Biochemist: A phenylalanine on a helix lies in the midst of the site on our target, a bacterial TetR/AcrR family transcriptional regulator.

The target sequence is: MPRVKLFDQEEAVSRAMELFWEKGYESTSLSDLTAHLGIGKGSFYATFGSKEQLFQRCIEKYTEASLPFLDIALDADADLPVALQKLLESYVEGLMNDDKRRGCFMANSCALVNTQGPGIDKIINAHYQRIERYLSRSMAQRGVDPSRAQGVSALIITFLIGMSQQSKINRDKAAYLSTVKQIVSLLG

The starting nanobody, numbered sequentially along its chain, is: QVQLQESGGGLVQAGGSLRLSCAASGGTLPLATMGWFRQAPGKEREFVAASDWFLKRTYYADSVRGRFTISRDNAKNTVYLEMNSLKPEDTAVYYCAAANWLFGVSDRPKSYQFWGQGTQVTVSS

Modelled complex:
Amino acid sequence: MPRVKLFDQEEAVSRAMELFWEKGYESTSLSDLTAHLGIGKGSFYATFGSKEQLFQRCIEKYTEASLPFLDIALDADADLPVALQKLLESYVEGLMNDDKRRGCFMANSCALVNTQGPGIDKIINAHYQRIERYLSRSMAQRGVDPSRAQGVSALIITFLIGMSQQSKINRDKAAYLSTVKQIVSLLG
Amino acid sequence: QVQLQESGGGLVQAGGSLRLSCAASGGTLPLATMGWFRQAPGKEREFVAASDWFLKRTYYADSVRGRFTISRDNAKNTVYLEMNSLKPEDTAVYYCAAANWLFGVSDRPKSYQFWGQGTQVTVSS
Repeated sequence: MPRVKLFDQEEAVSRAMELFWEKGYESTSLSDLTAHLGIGKGSFYATFGSKEQLFQRCIEKYTEASLPFLDIALDADADLPVALQKLLESYVEGLMNDDKRRGCFMANSCALVNTQGPGIDKIINAHYQRIERYLSRSMAQRGVDPSRAQGVSALIITFLIGMSQQSKINRDKAAYLSTVKQIVSLLG
Repeated sequence: QVQLQESGGGLVQAGGSLRLSCAASGGTLPLATMGWFRQAPGKEREFVAASDWFLKRTYYADSVRGRFTISRDNAKNTVYLEMNSLKPEDTAVYYCAAANWLFGVSDRPKSYQFWGQGTQVTVSS
């Protein structure tokens, strides 16, 4: 069944996510998207509905990729504090090894929510709530008191957002690694 | 520590094909990015291809686009490089590279945390 002109929607979502990551939601025009995707405005609207709806699909795709990643990372060590420390340290390493200092896709999106159109705040918040609940459940299933699991999970989310933005201007890796150690100590 | 083990290198005639494999072991974290670099004698190590977990995209250097295909088996922590229409210019040591967190795919070697020991690919005229 040859489809010479078949438009790959999933690839288009991935390409759009890359552009939103680099430029930010508000700064990415419809013309930027159509040029980047190699499609016309009519096709864009027919496929995605709107820029906001495309962004929502990007966030959903990112969230759905994040959960299995976290699941594997947290299951890799029976000692939860060890597994979590390795995960958070890898986040720090990733930000410090990025010469372009792009930051985390979701943290960047969060930082600009007030300058973006209506509805974007709910989309971004839903992502962080899903991650927070996942972390909290993972901790509670491994014996952490549920109230403490919730509190440490919320702290981790705040740290991830804040560190992603701060690391663009403060490159003191040792300080961030020390903060990771402090956060993890709250579990033991 | 994460250890990357390449296989599948060898000698092939121009126009031929090879498939490289790289298996990761020894780590506790998933690898957000896995990819391939190569180094010909007397040249700098150069980017070939990478696969990203979060964007679910594959990336290629211009010199190999359309001829090489990168793929990934997350269950096996393994990345593959299918090399078709090989040219003598593709002769190099091919290195597997990976990182736990990478905020976007990078064509720079210093953005990768883990490296294999390399596998020789030789394309004869």

Structural biologist: That residue is the target's F69, and all three of the binder's CDR loops reach it. Every structure and outcome here is a computed prediction, untested by experiment.

Biochemist: In the binder's CDR2, R57 forms salt bridges with target E11 and E18 and lies against S14 and the like-charged R15. In CDR3, N100 grazes target F69 and S90. Does R57→L + N100→V strengthen binding?

Structural biologist: Yes, predicted binding strengthens, and this becomes the running best. L57 gives up the salt bridges but still rests on S14 and R15, while V100 settles against S90. Relieved repulsion or snugger packing could explain it, though neither mutation can be credited alone.

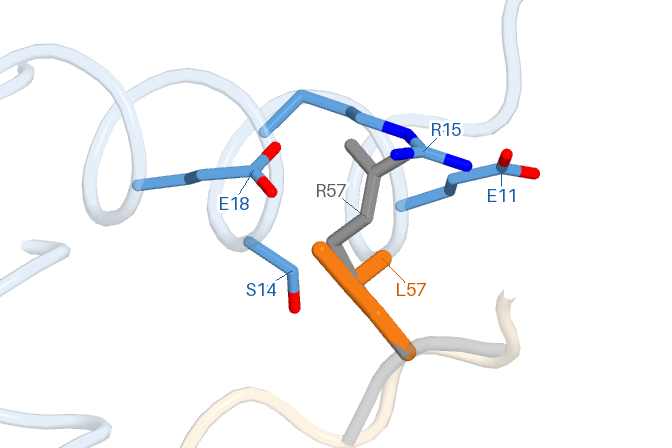
R57→L beside target E11, S14, R15 and E18, with the old side chain gray, the new one orange and the target blue. Throughout, dashed lines are the polar contacts of just the one model drawn; the description keeps to bonds found in a majority of the models.

Biochemist: The binder's K110, in CDR3, only brushes target N97. Suppose K110→Q were present. Would this be a poorer binder?

Structural biologist: No, it is predicted to be about as good, so K110 stays. Glutamine brushes N97 too, and the charge seems dispensable.

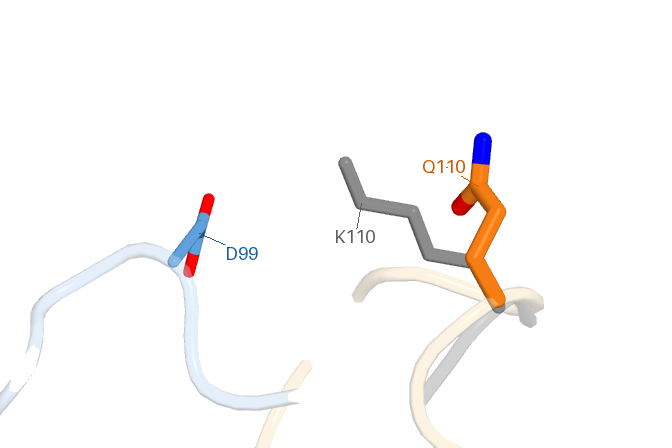
K110→Q near target D99.

Biochemist: The binder's F103, in CDR3, nestles among target W21, Y91, G94, L95, G103 and C104, with a backbone hydrogen bond to R102. Does F103→L lose or gain affinity?

Structural biologist: It loses predicted affinity. Leucine keeps the hydrogen bond but packs only against W21 and L95, probably being too small to span the pocket.

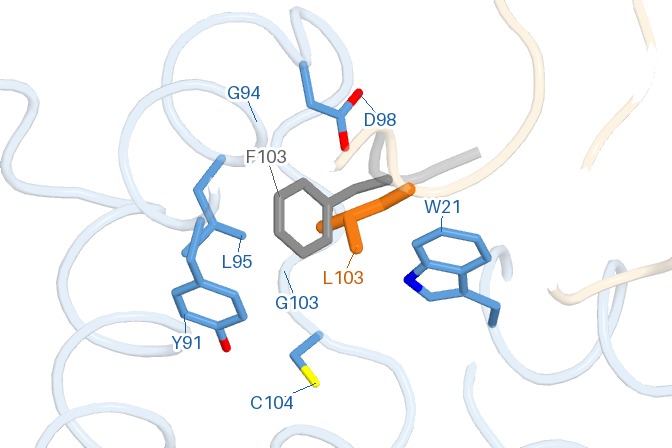
F103→L among target W21, Y91, G94, L95, D98, G103 and C104.

Biochemist: In CDR1, the binder's T28 rests on target A76. How does T28→K affect recognition?

Structural biologist: Modelled recognition looks essentially the same, so T28 stays. Lysine also rests on A76, and a new hydrogen bond from binder S111 to the target's N97 backbone brings no evident benefit.

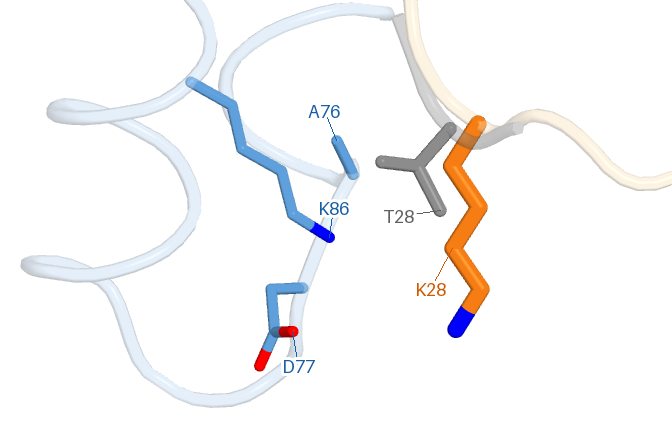
T28→K near target A76, D77 and K86.

Biochemist: The binder's F54, in CDR2, contacts target Y62, A65, S66 and F69. Its W101, in CDR3, contacts F69, L87, S90 and Y91. Is F54→W + W101→D an upgrade?

Structural biologist: No, it is a large predicted downgrade. The binder cannot be placed reliably, so there are no new contacts to read. A bulkier ring may crowd one patch, or aspartate may bury a charge in the other, but this candidate cannot separate the two.

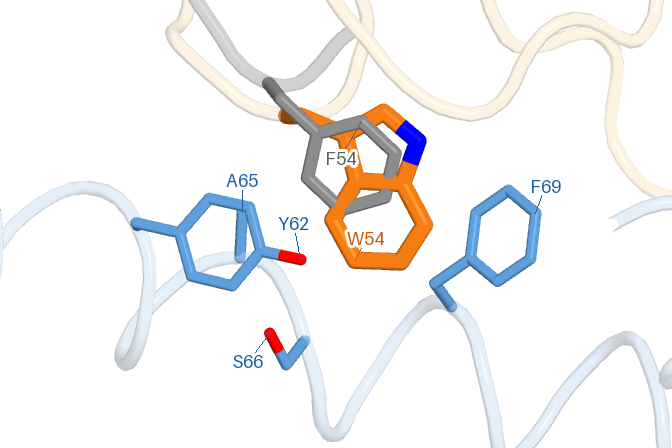
F54→W with target Y62, A65, S66 and F69.

Biochemist: Take the binder's W101 alone, against those same neighbours. Where does W101→F stand?

Structural biologist: Ahead in predicted binding, and it joins L57 and V100 in the running best. Phenylalanine still meets target F69, L87, S90 and Y91. The smaller, wholly nonpolar ring may fit more comfortably, though the unchanged partners do not explain the gain.

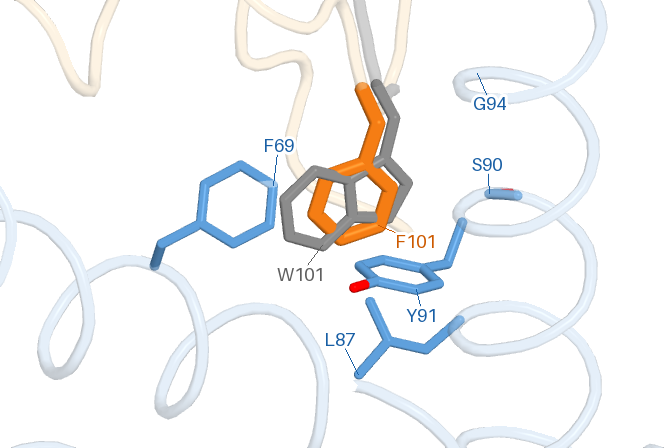
W101→F among target F69, L87, S90, Y91 and G94.

Biochemist: The binder's W53, in CDR2, lies across target A65, P68, F69 and I72 and hydrogen-bonds to the A65 backbone. Does W53→F strengthen binding?

Structural biologist: No, predicted binding weakens. F53 finds no stable contact, and binder F54 shifts from Y62, A65 and S66 toward P68 and I72, while binder L55 picks up Y62. Tryptophan's breadth and ring NH probably hold this loop in register.

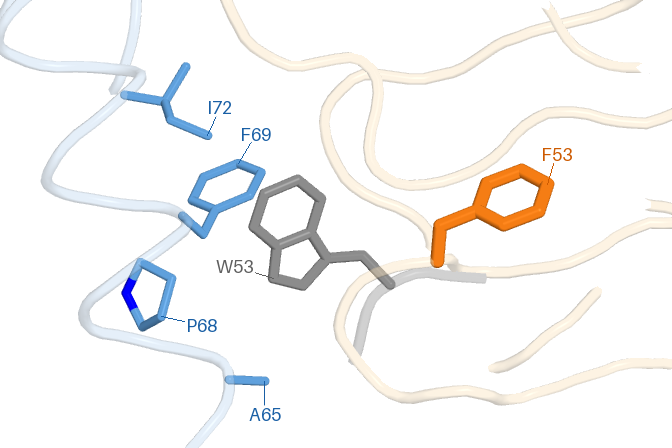
W53→F beside target A65, P68, F69 and I72.

Biochemist: The binder's V100 sits against target S90. With V100→T, would it be a poorer binder?

Structural biologist: No, it is predicted to do about as well, and V100 stays. Threonine has a similar branched shape and also meets S90, so a hydroxyl seems tolerated but unrewarded.

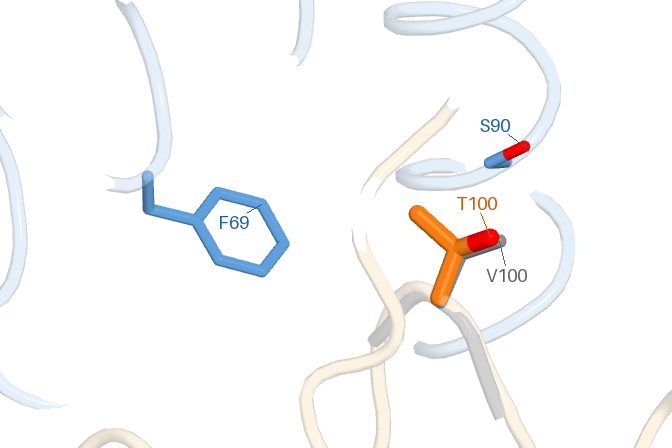
V100→T near target F69 and S90.

Biochemist: Back to the binder's F54, against target Y62, A65, S66 and F69. Does F54→E lose or gain affinity?

Structural biologist: It loses a great deal of predicted affinity. Glutamate retains only A65, while binder W53 stops packing against A65 and binder L55 leaves E18. Likely the ring's packing is missed, and a charge is costly to bury on this uncharged patch.

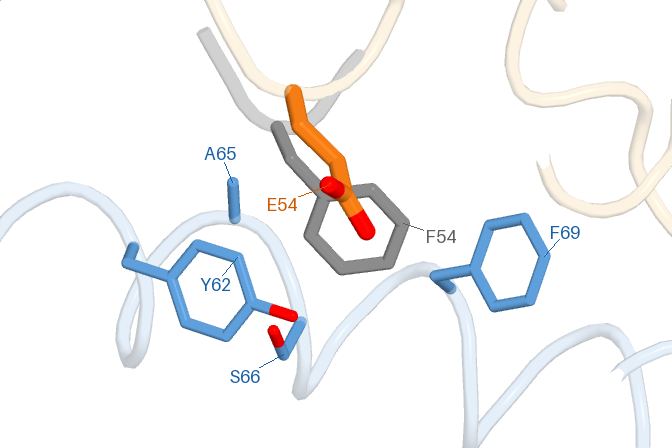
F54→E with target Y62, A65, S66 and F69.

Biochemist: And how does F54→Q, replacing that same ring, affect recognition?

Structural biologist: Modelled recognition suffers, though less severely than with glutamate. Glutamine reaches target Y62 and A65 but not S66 or F69, and binder W53 loses both its hydrogen bond and its packing with A65. Charge thus seems only part of the problem, with the ring also supporting its neighbour.

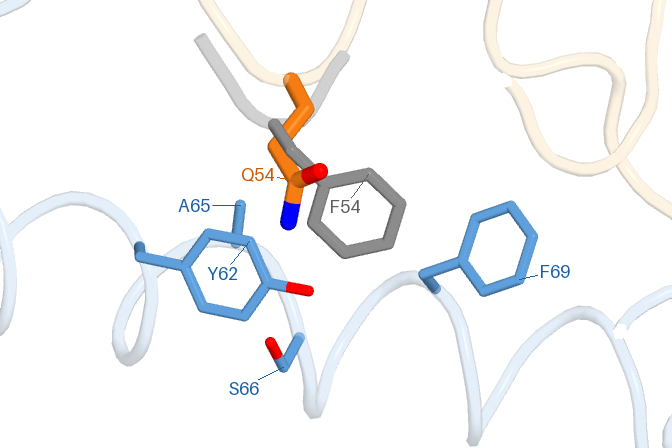
F54→Q with target Y62, A65, S66 and F69.

Biochemist: The binder's F103 stretches from target W21 to Y91 and C104. Is F103→M an upgrade?

Structural biologist: No, it is a predicted downgrade. Methionine keeps the backbone bond and most of the pocket, even adding D98, but misses W21. A flexible chain apparently cannot replace a flat ring between aromatic walls.

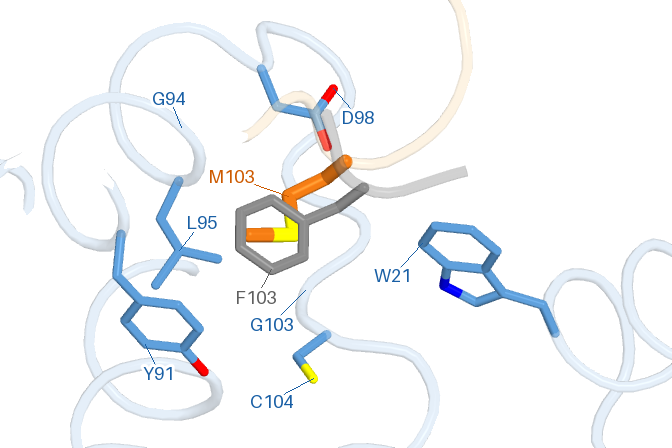
F103→M among target W21, Y91, G94, L95, D98, G103 and C104.

Biochemist: The binder's L29, in CDR1, contacts target A73, K86 and L87, and its V100 contacts S90. Where does L29→G + V100→I stand?

Structural biologist: Behind the running best in predicted binding. I100 still meets S90, but G29 merely skims I72, A73 and A76. Binder T28 and W53 also stop packing against A76 and A65, respectively. Losing the leucine is the likelier cause, although neither mutation is isolated.

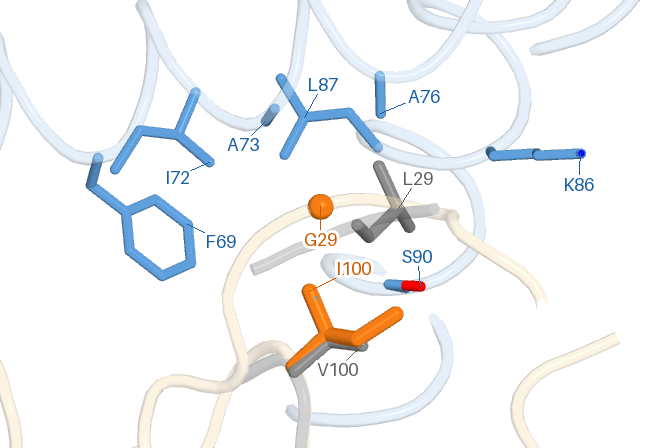
L29→G + V100→I with target F69, I72, A73, A76, K86, L87 and S90.

Biochemist: In the current running best, the binder's K110 forms a salt bridge with target D99. Does K110→R strengthen binding?

Structural biologist: No, predicted binding stays about the same, and K110 remains. Arginine keeps the bridge, packs against D99 and hydrogen-bonds to the target's M96 backbone. Such polar contacts may gain little because water competes for them.

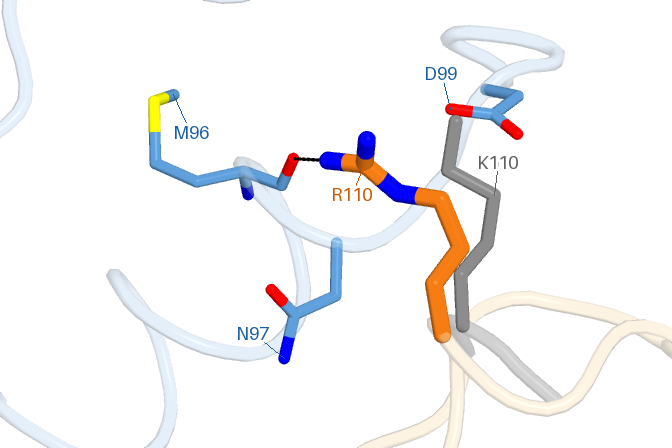
K110→R near target M96, N97 and D99.

Biochemist: The binder's P30, in CDR1, presses against target F69, I72 and A73. Would P30→G make a poorer binder?

Structural biologist: Yes, a far poorer one in the prediction. Glycine hardly reaches those residues, binder L29 loses A73 and L87, and binder W53 stops packing against A65. Proline probably supplies both a nonpolar surface and the stiffness that positions the loop.

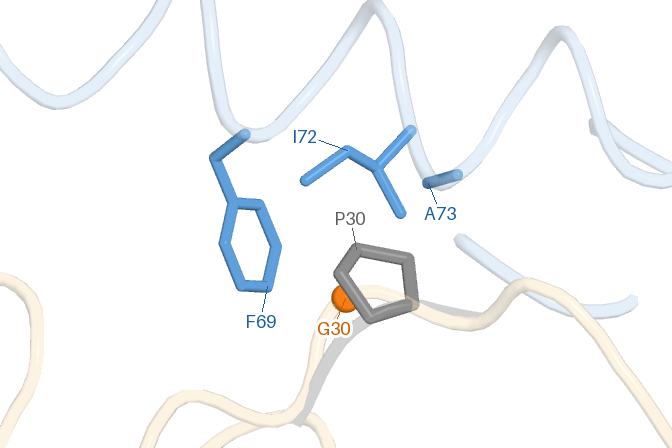
P30→G beside target F69, I72 and A73.

Biochemist: Consider the binder's F103 again, in the pocket lined by target W21, Y91 and L95. Does F103→G lose or gain affinity?

Structural biologist: It loses predicted affinity. Only the backbone hydrogen bond to target R102 survives. Leucine and methionine keep that bond too and also fall short, which suggests that the ring makes the difference.

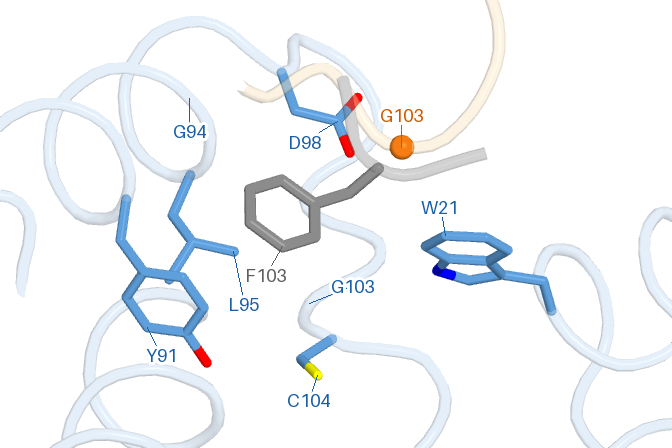
F103→G among target W21, Y91, G94, L95, D98, G103 and C104.

Biochemist: Which design is best overall, and what does this target want from a binder?

Structural biologist: The best carries R57→L + N100→V + W101→F. It is predicted to bind far better than the start, with a confidently modelled interface.

Its sequence is: QVQLQESGGGLVQAGGSLRLSCAASGGTLPLATMGWFRQAPGKEREFVAASDWFLKLTYYADSVRGRFTISRDNAKNTVYLEMNSLKPEDTAVYYCAAAVFLFGVSDRPKSYQFWGQGTQVTVSS

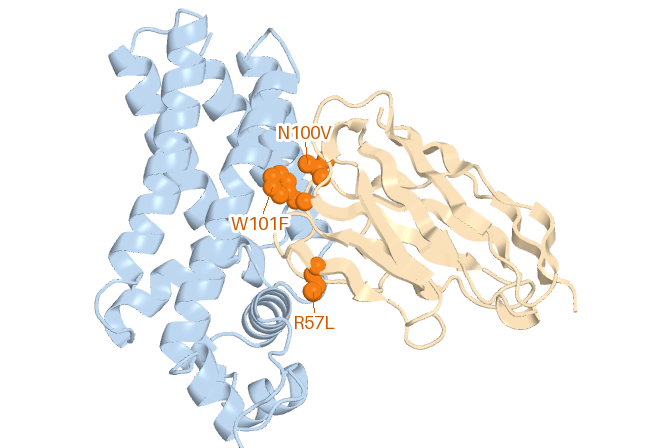
The whole final complex, with the target pale blue, the binder pale orange and side chains that differ from the start as orange spheres.

Structural biologist: The predictions favor nonpolar packing around target F69. On the binder, that means proline at 30, tryptophan at 53 with its bond to the target's A65 backbone, phenylalanine at 54, and phenylalanine over tryptophan at 101. They also favor phenylalanine at binder position 103, filling the pocket between target W21 and Y91, and probably leucine at 29.

Binder L57 and V100 are favored as a pair, with threonine serving about equally at 100. Positions 28 and 110 tolerate the mutations tried, and extra polar contacts there earn little. What the predictions discourage is a polar or charged side chain at 54, a smaller ring at 53, glycine at 30, and giving up the aromatic ring at 103.